Designing a minibinder for a Stage 0 sporulation protein A homolog

The target was a Stage 0 sporulation protein A homolog from Bacillota: MNNKILIIEDDIAISEMVKNYLTKDGFLVVTAFDGEEGIVKYLNDNFDLIVLDLMMPKLDGMETIKLIREKSSIPILIMSAKDNDVYKAIGLGLGADDYITKPFSMIEISARIKAGIRRSTKYLGNQKTEKNVPIKIGNLTIDLDNFLVIKNGHPVRLTSKEFEILKLFINNFNRVFTKAQIYSFVWKEEYYGDENVINVHMRRLREKIEDDPSNPQYIKTLWGIGYKLEGN

The starting minibinder was: SRRELIALLEKILAILQKYETPDNRPYIGETKEAIAHLKEEPDAPFTPNEEKDFGKFLDELRKVVKQALKEAAEKENQ

Co-folded model of the target and the binder:
């Protein structure tokens, strides 16, 4: 019931303000003040979500995402400056699940944290009793019950959001979804209008499930409309 | 016009393919999709949603091309 959050943020005032709010909101909060400290704490404990500030000195935040993603699909929420679209795109491309723009309200950050954990926990833990046959699409085998994707006989590690997007498309094969629909179904929240989150997640998903992302076969872009999963 | 966009995207595609990296491969794929889509009806007007999608995509491509050229220049100086 008490989800544990790691906050990696070098600004002590921001870090303490977020920690105090989330603690009152029922979270267990651990703070780290740089990427190295954050990695050490992550390796020595179990967390349900990481909040990571990209505005730390050097490229520490981006390297931190890379290192975490080598071993884990834990939800990562990045914090970014309002006018730093490059840092948002890079952080999402390295594997962050969502972002929040500074300045933010405590209500907004808490809502995004709860949503990130809810989706991760729901999809990792709640598929019981129904027998499901693995779904085969071309060279992919998808086991929805065990959150397992196999490509050419080899396991593919998807983040929670990437798997949920794939699941949405598999359950609605050849059906077109707008970016707003994908966000609403997968993030289970009101759409905020920033399509970059979807664009980056679709690119990451293509990198993982396509044999050659430069010649995609499964995920198709319908320009002006959205995306679909195309079956053989 | 769609024909003007096709020509621009073909130039961008050539640059991305020349300086291909693992990071820009998905953009190569998307650019190919865009060109194929536009070529289906090259004289048709853009819908408002297409204008939005292609506008955002071009903004992303400019950044990706700039990064690819920067990395190529740094490699040559070593």
């Amino acid at each position: 019931m008490n989800n544990k959050i790691l906050i990696i943020e070098d600004d002590i005032a921001i870090s303490e303000m977020v920690k105090n709010y989330l603690t009152k909101d029922g979270f267990l909060v651990v703070t780290a003040f740089d990427g190295e400290e954050g990695i050490v704490k992550y390796l020595n404990d179990n967390f349900d979500l990481i909040v990571l500030d990209l505005m730390m000195p050097k490229l520490d935040g981006m390297e931190t995402i890379k290192l975490i993603r080598e071993k884990s699909s834990i939800p990562i929420l990045i914090m970014s400056a309002k006018d730093n679209d490059v840092y948002k795109a890079i952080g999402l491309g390295l594997g962050a699940d969502d972002y929040i723009t500074k300045p933010f309200s405590m209500i907004e950050i808490s809502a995004r944290i709860k949503a990130g954990i809810r989706r991760s926990t729901k999809y990792l833990g709640n598929q019981k009793t129904e027998k499901n046959v693995p779904i085969k699409i071309g060279n992919l085998t998808i086991d929805l019950d065990n959150f397992l994707v196999i490509k050419n006989g080899h396991p593919v590690r998807l983040t929670s959001k990437e798997f949920e997007i794939l699941k949405l498309f598999i359950n609605n094969f050849n059906r077109v979804f707008t970016k707003a629909q994908i966000y609403s179904f997968v993030w289970k929240e009101e759409y905020y209008g920033d399509e970059n989150v979807i664009n980056v997640h679709m690119r990451r998903l293509r990198e993982k499930i396509e044999d050659d992302p430069s010649n995609p076969q499964y995920i198709k872009t319908l320009w002006g409309i959205g995306y679909k999963l195309e079956g053989n | 016009s769609r024909r003007e966009l096709i020509a621009l995207l073909e130039k961008i595609l050539a640059i991305l393919q020349k300086y291909e990296t693992p990071d820009n491969r998905p953009y190569i794929g998307e650019t190919k999709e865009a060109i194929a889509h536009l070529k289906e009806e090259p004289d048709a007007p853009f819908t408002p949603n297409e204008e939005k999608d292609f506008g955002k995509f071009l903004d992303e491509l400019r950044k990706v091309v700039k990064q690819a050229l920067k990395e190529a220049a740094e490699k040559e100086n070593q």

All structures and binding changes here were computed predictions, not lab measurements.

The first design put alanine in place of the binder's Pro26 and phenylalanine in place of Tyr27, both in helix 2, and predicted binding improved. Both positions still rested against target Arg203, though the tyrosine's hydrogen bond was gone, and position 26 traded target Pro213 for Glu207. Binder Arg25 gained a salt bridge to target Asp212 and a backbone hydrogen bond to Ser214, perhaps because removing proline let the helix settle differently. Both swaps were kept.

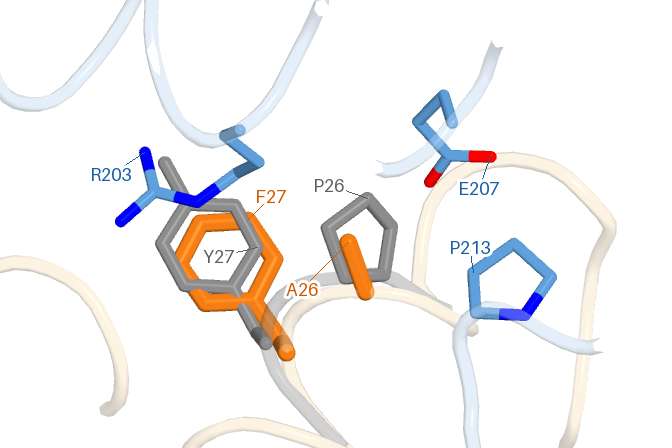
Ala26 and Phe27 near target Arg203, Glu207 and Pro213, with old side chains gray, new ones orange and target residues blue. Only one of the repeated predictions is pictured each time, with dashes for its possible hydrogen bonds; some don't hold up in repeat predictions, and the text doesn't count them.

Alanine in place of Glu30, glutamate in place of Lys56 and leucine in place of Phe57 sharply reduced predicted binding. No reliable complex emerged. Glu30 had paired with target Arg203 and Arg206, Lys56 with target Glu195, and Phe57 had leaned on target Trp223, so any of the swaps could have contributed.

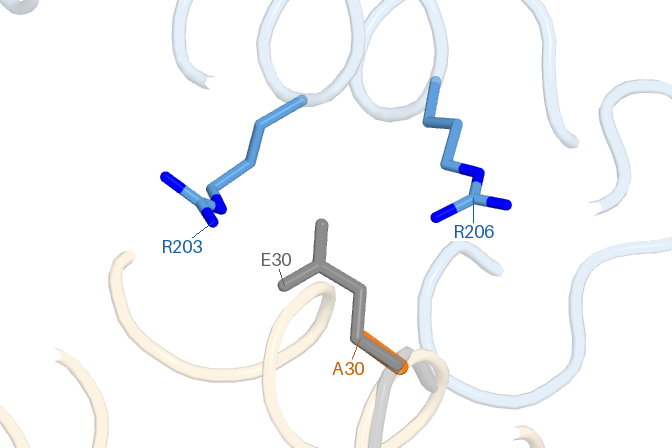
Ala30, overlaid on the earlier pose, with target Arg203 and Arg206.

Glutamate in place of Gly29, aspartate in place of Glu33 and phenylalanine in place of Glu50 were predicted to be very harmful. The binder's placement became uncertain. Glu33 had formed a salt bridge with target Arg206 and hydrogen bonds with Thr221, which the shorter aspartate may not reach. A side chain at position 29 might also crowd the target loop around Ser214.

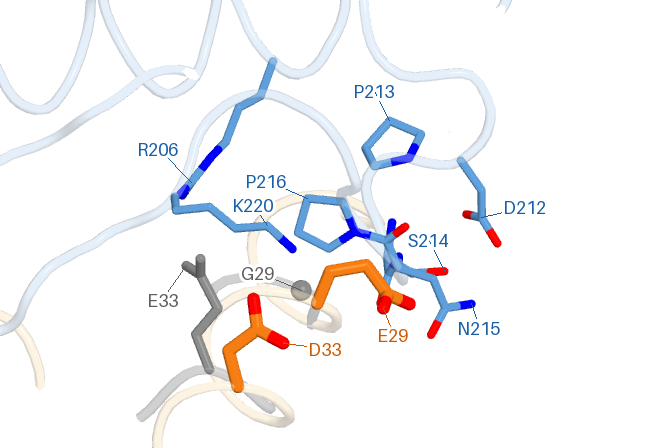
Asp33 and Glu29, overlaid on the earlier pose, near target Arg206, Ser214 and Pro216.

With aspartate in place of Glu33, alanine in place of Phe54 and glutamate in place of Lys56, predicted binding fell steeply. There was no trustworthy structure to inspect. Besides shortening Glu33, this design removed a ring that had touched target Trp223 and put an acid where target Glu195 might repel it.

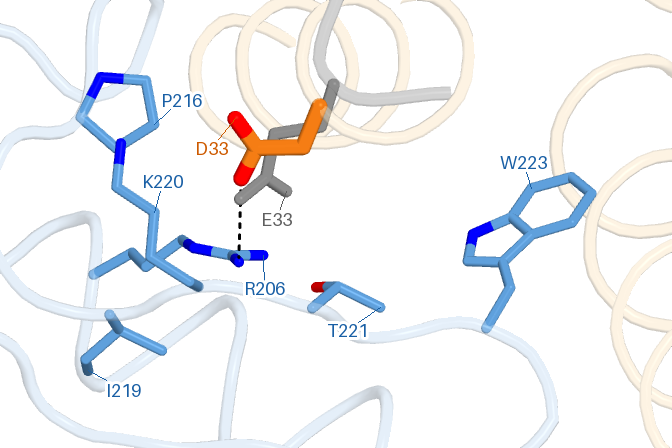
Asp33 with target Arg206, Thr221 and Trp223.

Valine in place of Arg25, glutamate in place of Gly29 and proline in place of Asp53 greatly reduced predicted binding. The proteins found no convincing fit. Asp53, in helix 3, had paired with target Lys179 and hydrogen-bonded to the backbone of Gly224. Proline has no charge to offer and may also have distorted the helix.

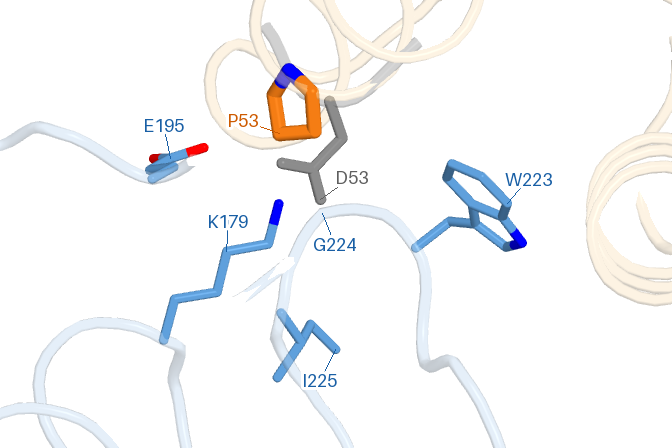
Pro53, overlaid on the earlier pose, near target Lys179, Trp223 and Gly224.

A design with lysine in place of Arg25, aspartate in place of Ala26 and glutamine in place of Glu33 had much weaker predicted binding. Its position on the target was unresolved. Glutamine has glutamate's length but lacks the charge that suited target Arg206, and Asp26 may have been repelled by target Glu207.

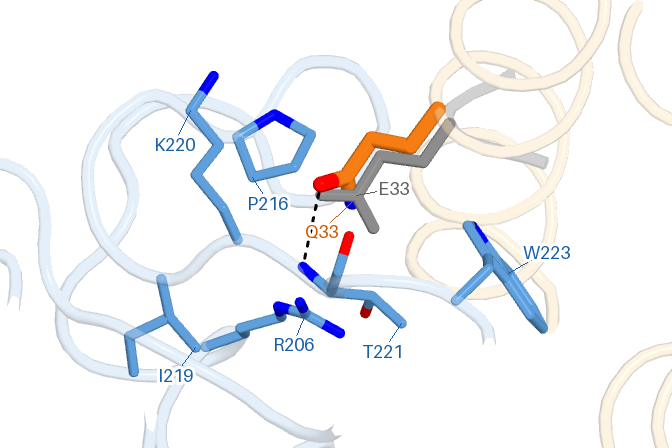
Gln33 with target Arg206, Pro216 and Thr221.

Glutamate in place of Arg25, glutamine in place of Phe27 and lysine in place of His37 were predicted to do substantial harm. The modelled complex was unreliable. The charge reversal plausibly turned attraction to target Asp212 into repulsion, while the other swaps removed rings that had lain against target Arg203 and Trp223.

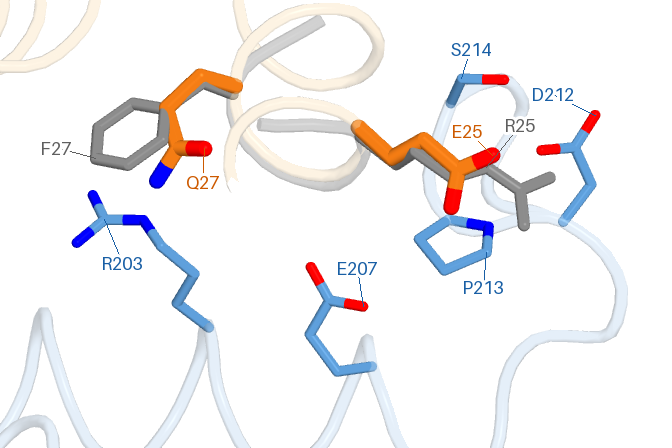
Glu25 and Gln27, overlaid on the earlier pose, near target Arg203 and Asp212.

Next came asparagine in place of Phe27, aspartate in place of Glu33 and tyrosine in place of Phe54, and predicted binding was far lower. No clear arrangement emerged. Every design that altered Glu33 had fared this way, suggesting that both its length and charge mattered, although it was never changed alone.

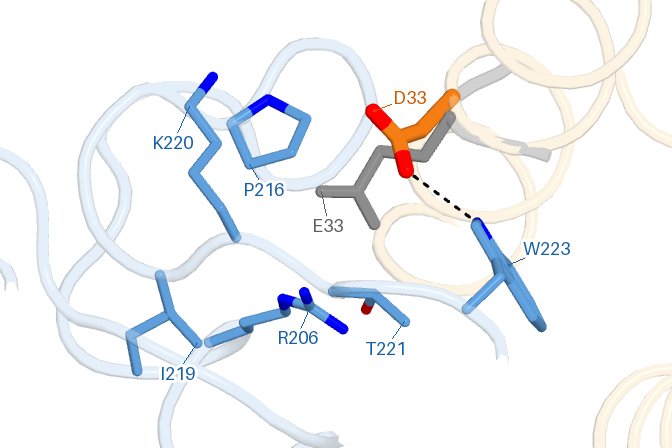
Asp33 alongside target Arg206, Thr221 and Trp223.

Threonine in place of Lys56, in helix 3, was predicted to be helpful. It gave up a salt bridge to target Glu195 and only grazed Asn196 and Asn199, so the contacts did not explain the gain. That salt bridge was apparently dispensable, and Thr56 joined the best design so far.

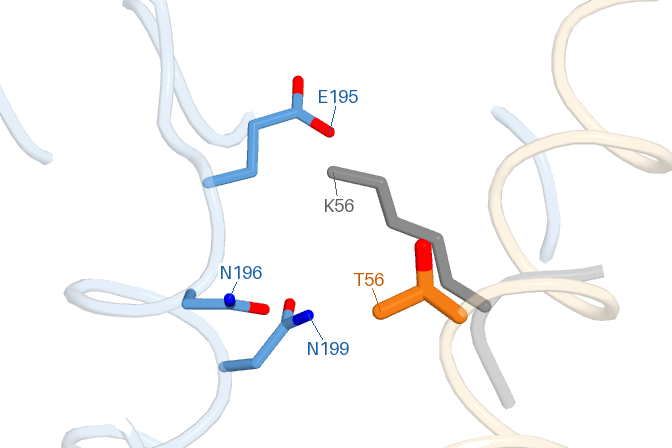
Thr56 near target Glu195, Asn196 and Asn199.

Tyrosine in place of Glu30 and serine in place of Glu60 strongly reduced predicted binding. Both glutamates had formed salt bridges with target Arg203. The tyrosine lay against target Arg203, Arg206 and Thr221 and hydrogen-bonded to the Arg203 backbone, while the serine made no lasting contact. Added packing seemingly could not replace negative charge on this basic patch.

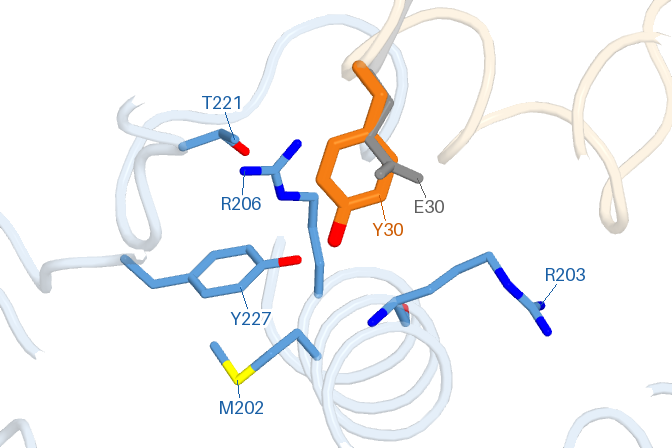
Tyr30 with target Arg203, Arg206 and Thr221.

With lysine in place of Glu4, asparagine in place of Glu41 and glycine in place of Lys63, predicted binding improved. These sat in helix 1, a loop and helix 3, and none of the new residues held a target contact, though Lys63 had brushed target Asp85 and Val86. Binder Glu60 gained a hydrogen bond to target Asn199, so the benefit may have been indirect. All three swaps were carried forward.

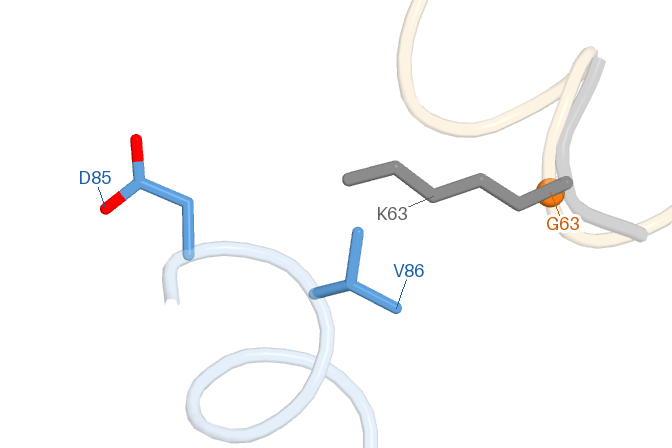
Gly63 with target Asp85 and Val86.

Isoleucine in place of Arg25 and serine in place of Glu50 were predicted to be very harmful. Isoleucine stayed against target Pro213 and Ser214 but lost the Asp212 salt bridge and the backbone hydrogen bond to Ser214. Position 50 only skimmed the target either way, yet nearby binder Lys52 and Asp53 lost their packing against target Glu195 and Trp223, respectively, hinting that helix 3 had shifted.

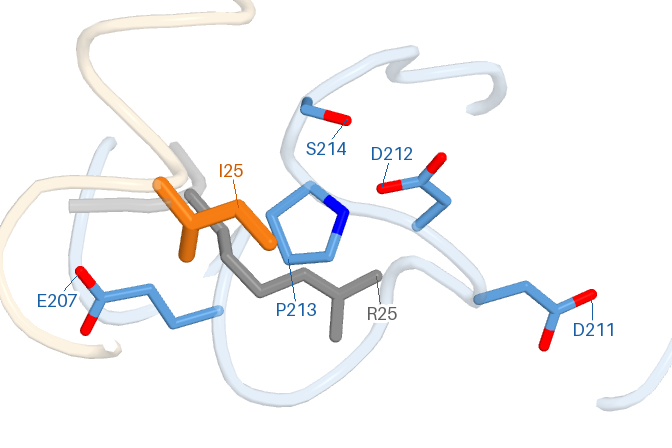
Ile25 near target Asp212, Pro213 and Ser214.

Lysine in place of Ala7, leucine in place of Phe46 and alanine in place of Val64 improved predicted binding. These positions, in helix 1, a loop and helix 3, had no persistent target contact before or after. Binder Glu60 added a hydrogen bond to target Asn196 and packing against Asn199, possibly through a small adjustment of the fold. This became the best design so far.

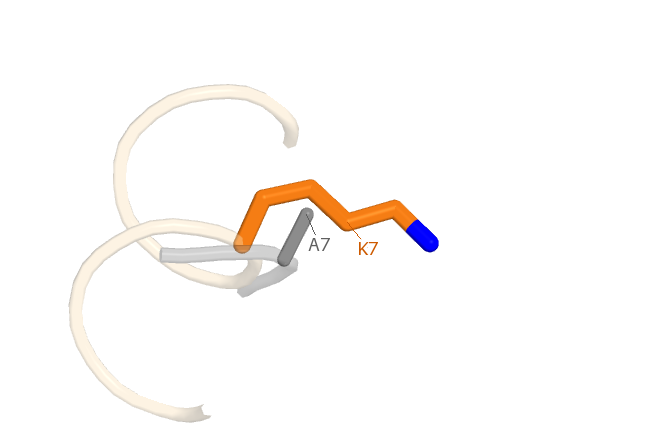
Lys7, with no target residue close enough to draw.

Alanine in place of Phe27 and isoleucine in place of Glu30 left predicted binding greatly reduced. Alanine scarcely reached target Arg203, and isoleucine touched target Arg203, Arg206 and Trp223 but could form no salt bridge. Binder Thr56 also lost a hydrogen bond it had by then made to target Glu195, and binder Glu60 lost those to target Asn196 and Asn199. Stripping both a ring and an acid from around Arg203 was a likely cause.

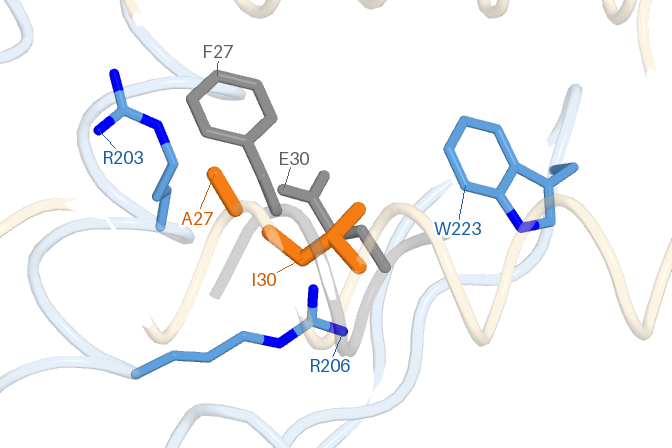
Ile30 and Ala27 with target Arg203, Arg206 and Trp223.

Aspartate in place of Ala26, methionine in place of Asp53 and arginine in place of Gln67 were predicted to be highly harmful. The binder could not be placed with confidence. Gln67 had made no regular contact, so suspicion fell on the acid beside target Glu207 and on methionine's inability to pair with target Lys179.

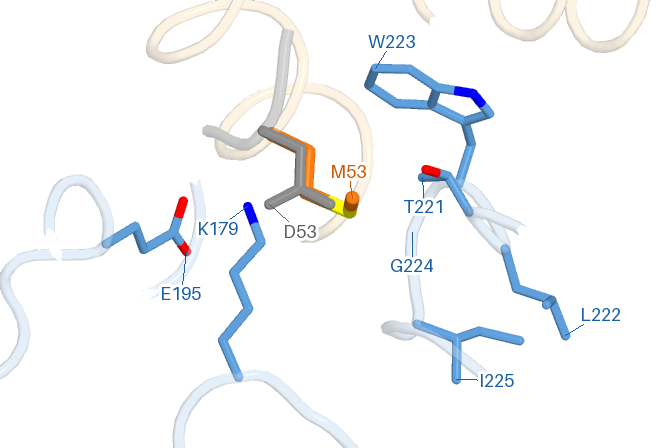
Met53 near target Lys179, Trp223 and Gly224.

Isoleucine in place of Arg25, on its own, was predicted to be harmless, with binding about unchanged. It rested against target Pro213 and Ser214, although the backbone hydrogen bond to Ser214 disappeared, as did one from binder Ala26 to target Glu207. This pointed to Ser50, or the combination, as the earlier problem, with the caveat that Arg25 had since lost its salt bridge to target Asp212. The swap was not kept.

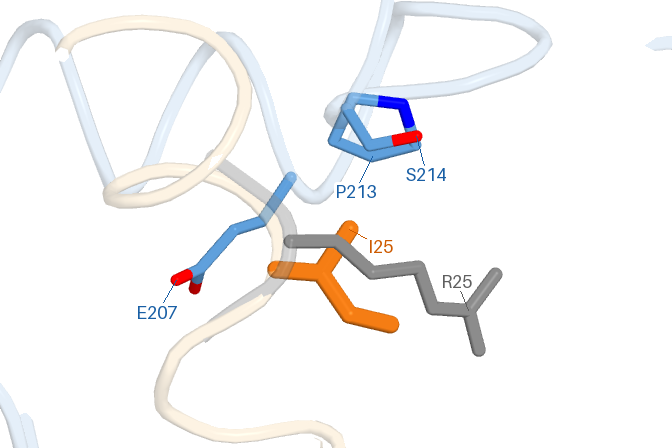
Ile25 near target Glu207, Pro213 and Ser214.

The best design overall carried Lys4, Lys7, Ala26, Phe27, Asn41, Leu46, Thr56, Gly63 and Ala64. Its interface was confidently modelled, and its predicted binding was greatly improved over the start.

Its sequence was: SRRKLIKLLEKILAILQKYETPDNRAFIGETKEAIAHLKENPDAPLTPNEEKDFGTFLDELRGAVKQALKEAAEKENQ

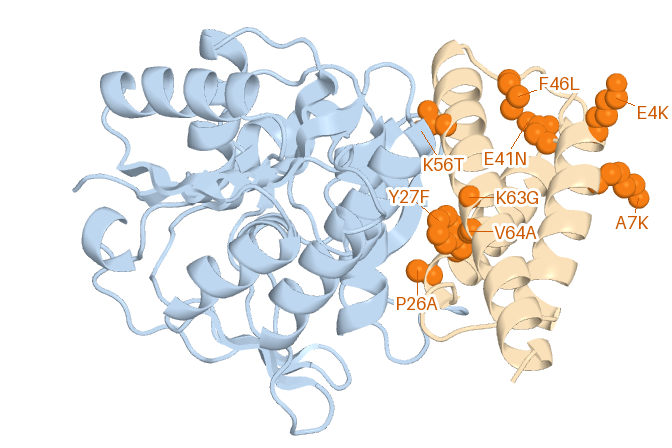
The final complex, with the target pale blue, the binder pale orange and side chains that differ from the start as orange spheres.

Against this target, the predictions favored acids facing the basic residues: binder Glu30 and Glu60 at target Arg203, binder Glu33 at target Arg206 and neighboring Thr221, and binder Asp53 at target Lys179. They also favored rings, with binder Phe27 against target Arg203 and binder His37, Phe54 and Phe57 around target Trp223. Most of this evidence came from combined swaps, so the individual roles remained inferences. Binder position 56 did better with threonine than lysine, position 25 accepted arginine or isoleucine, and alanine suited position 26.

The predictions argued against shortening or neutralizing those acids, even in exchange for more packing, and against shrinking the rings, putting proline at binder position 53 or adding negative charge beside target Glu195 or Glu207.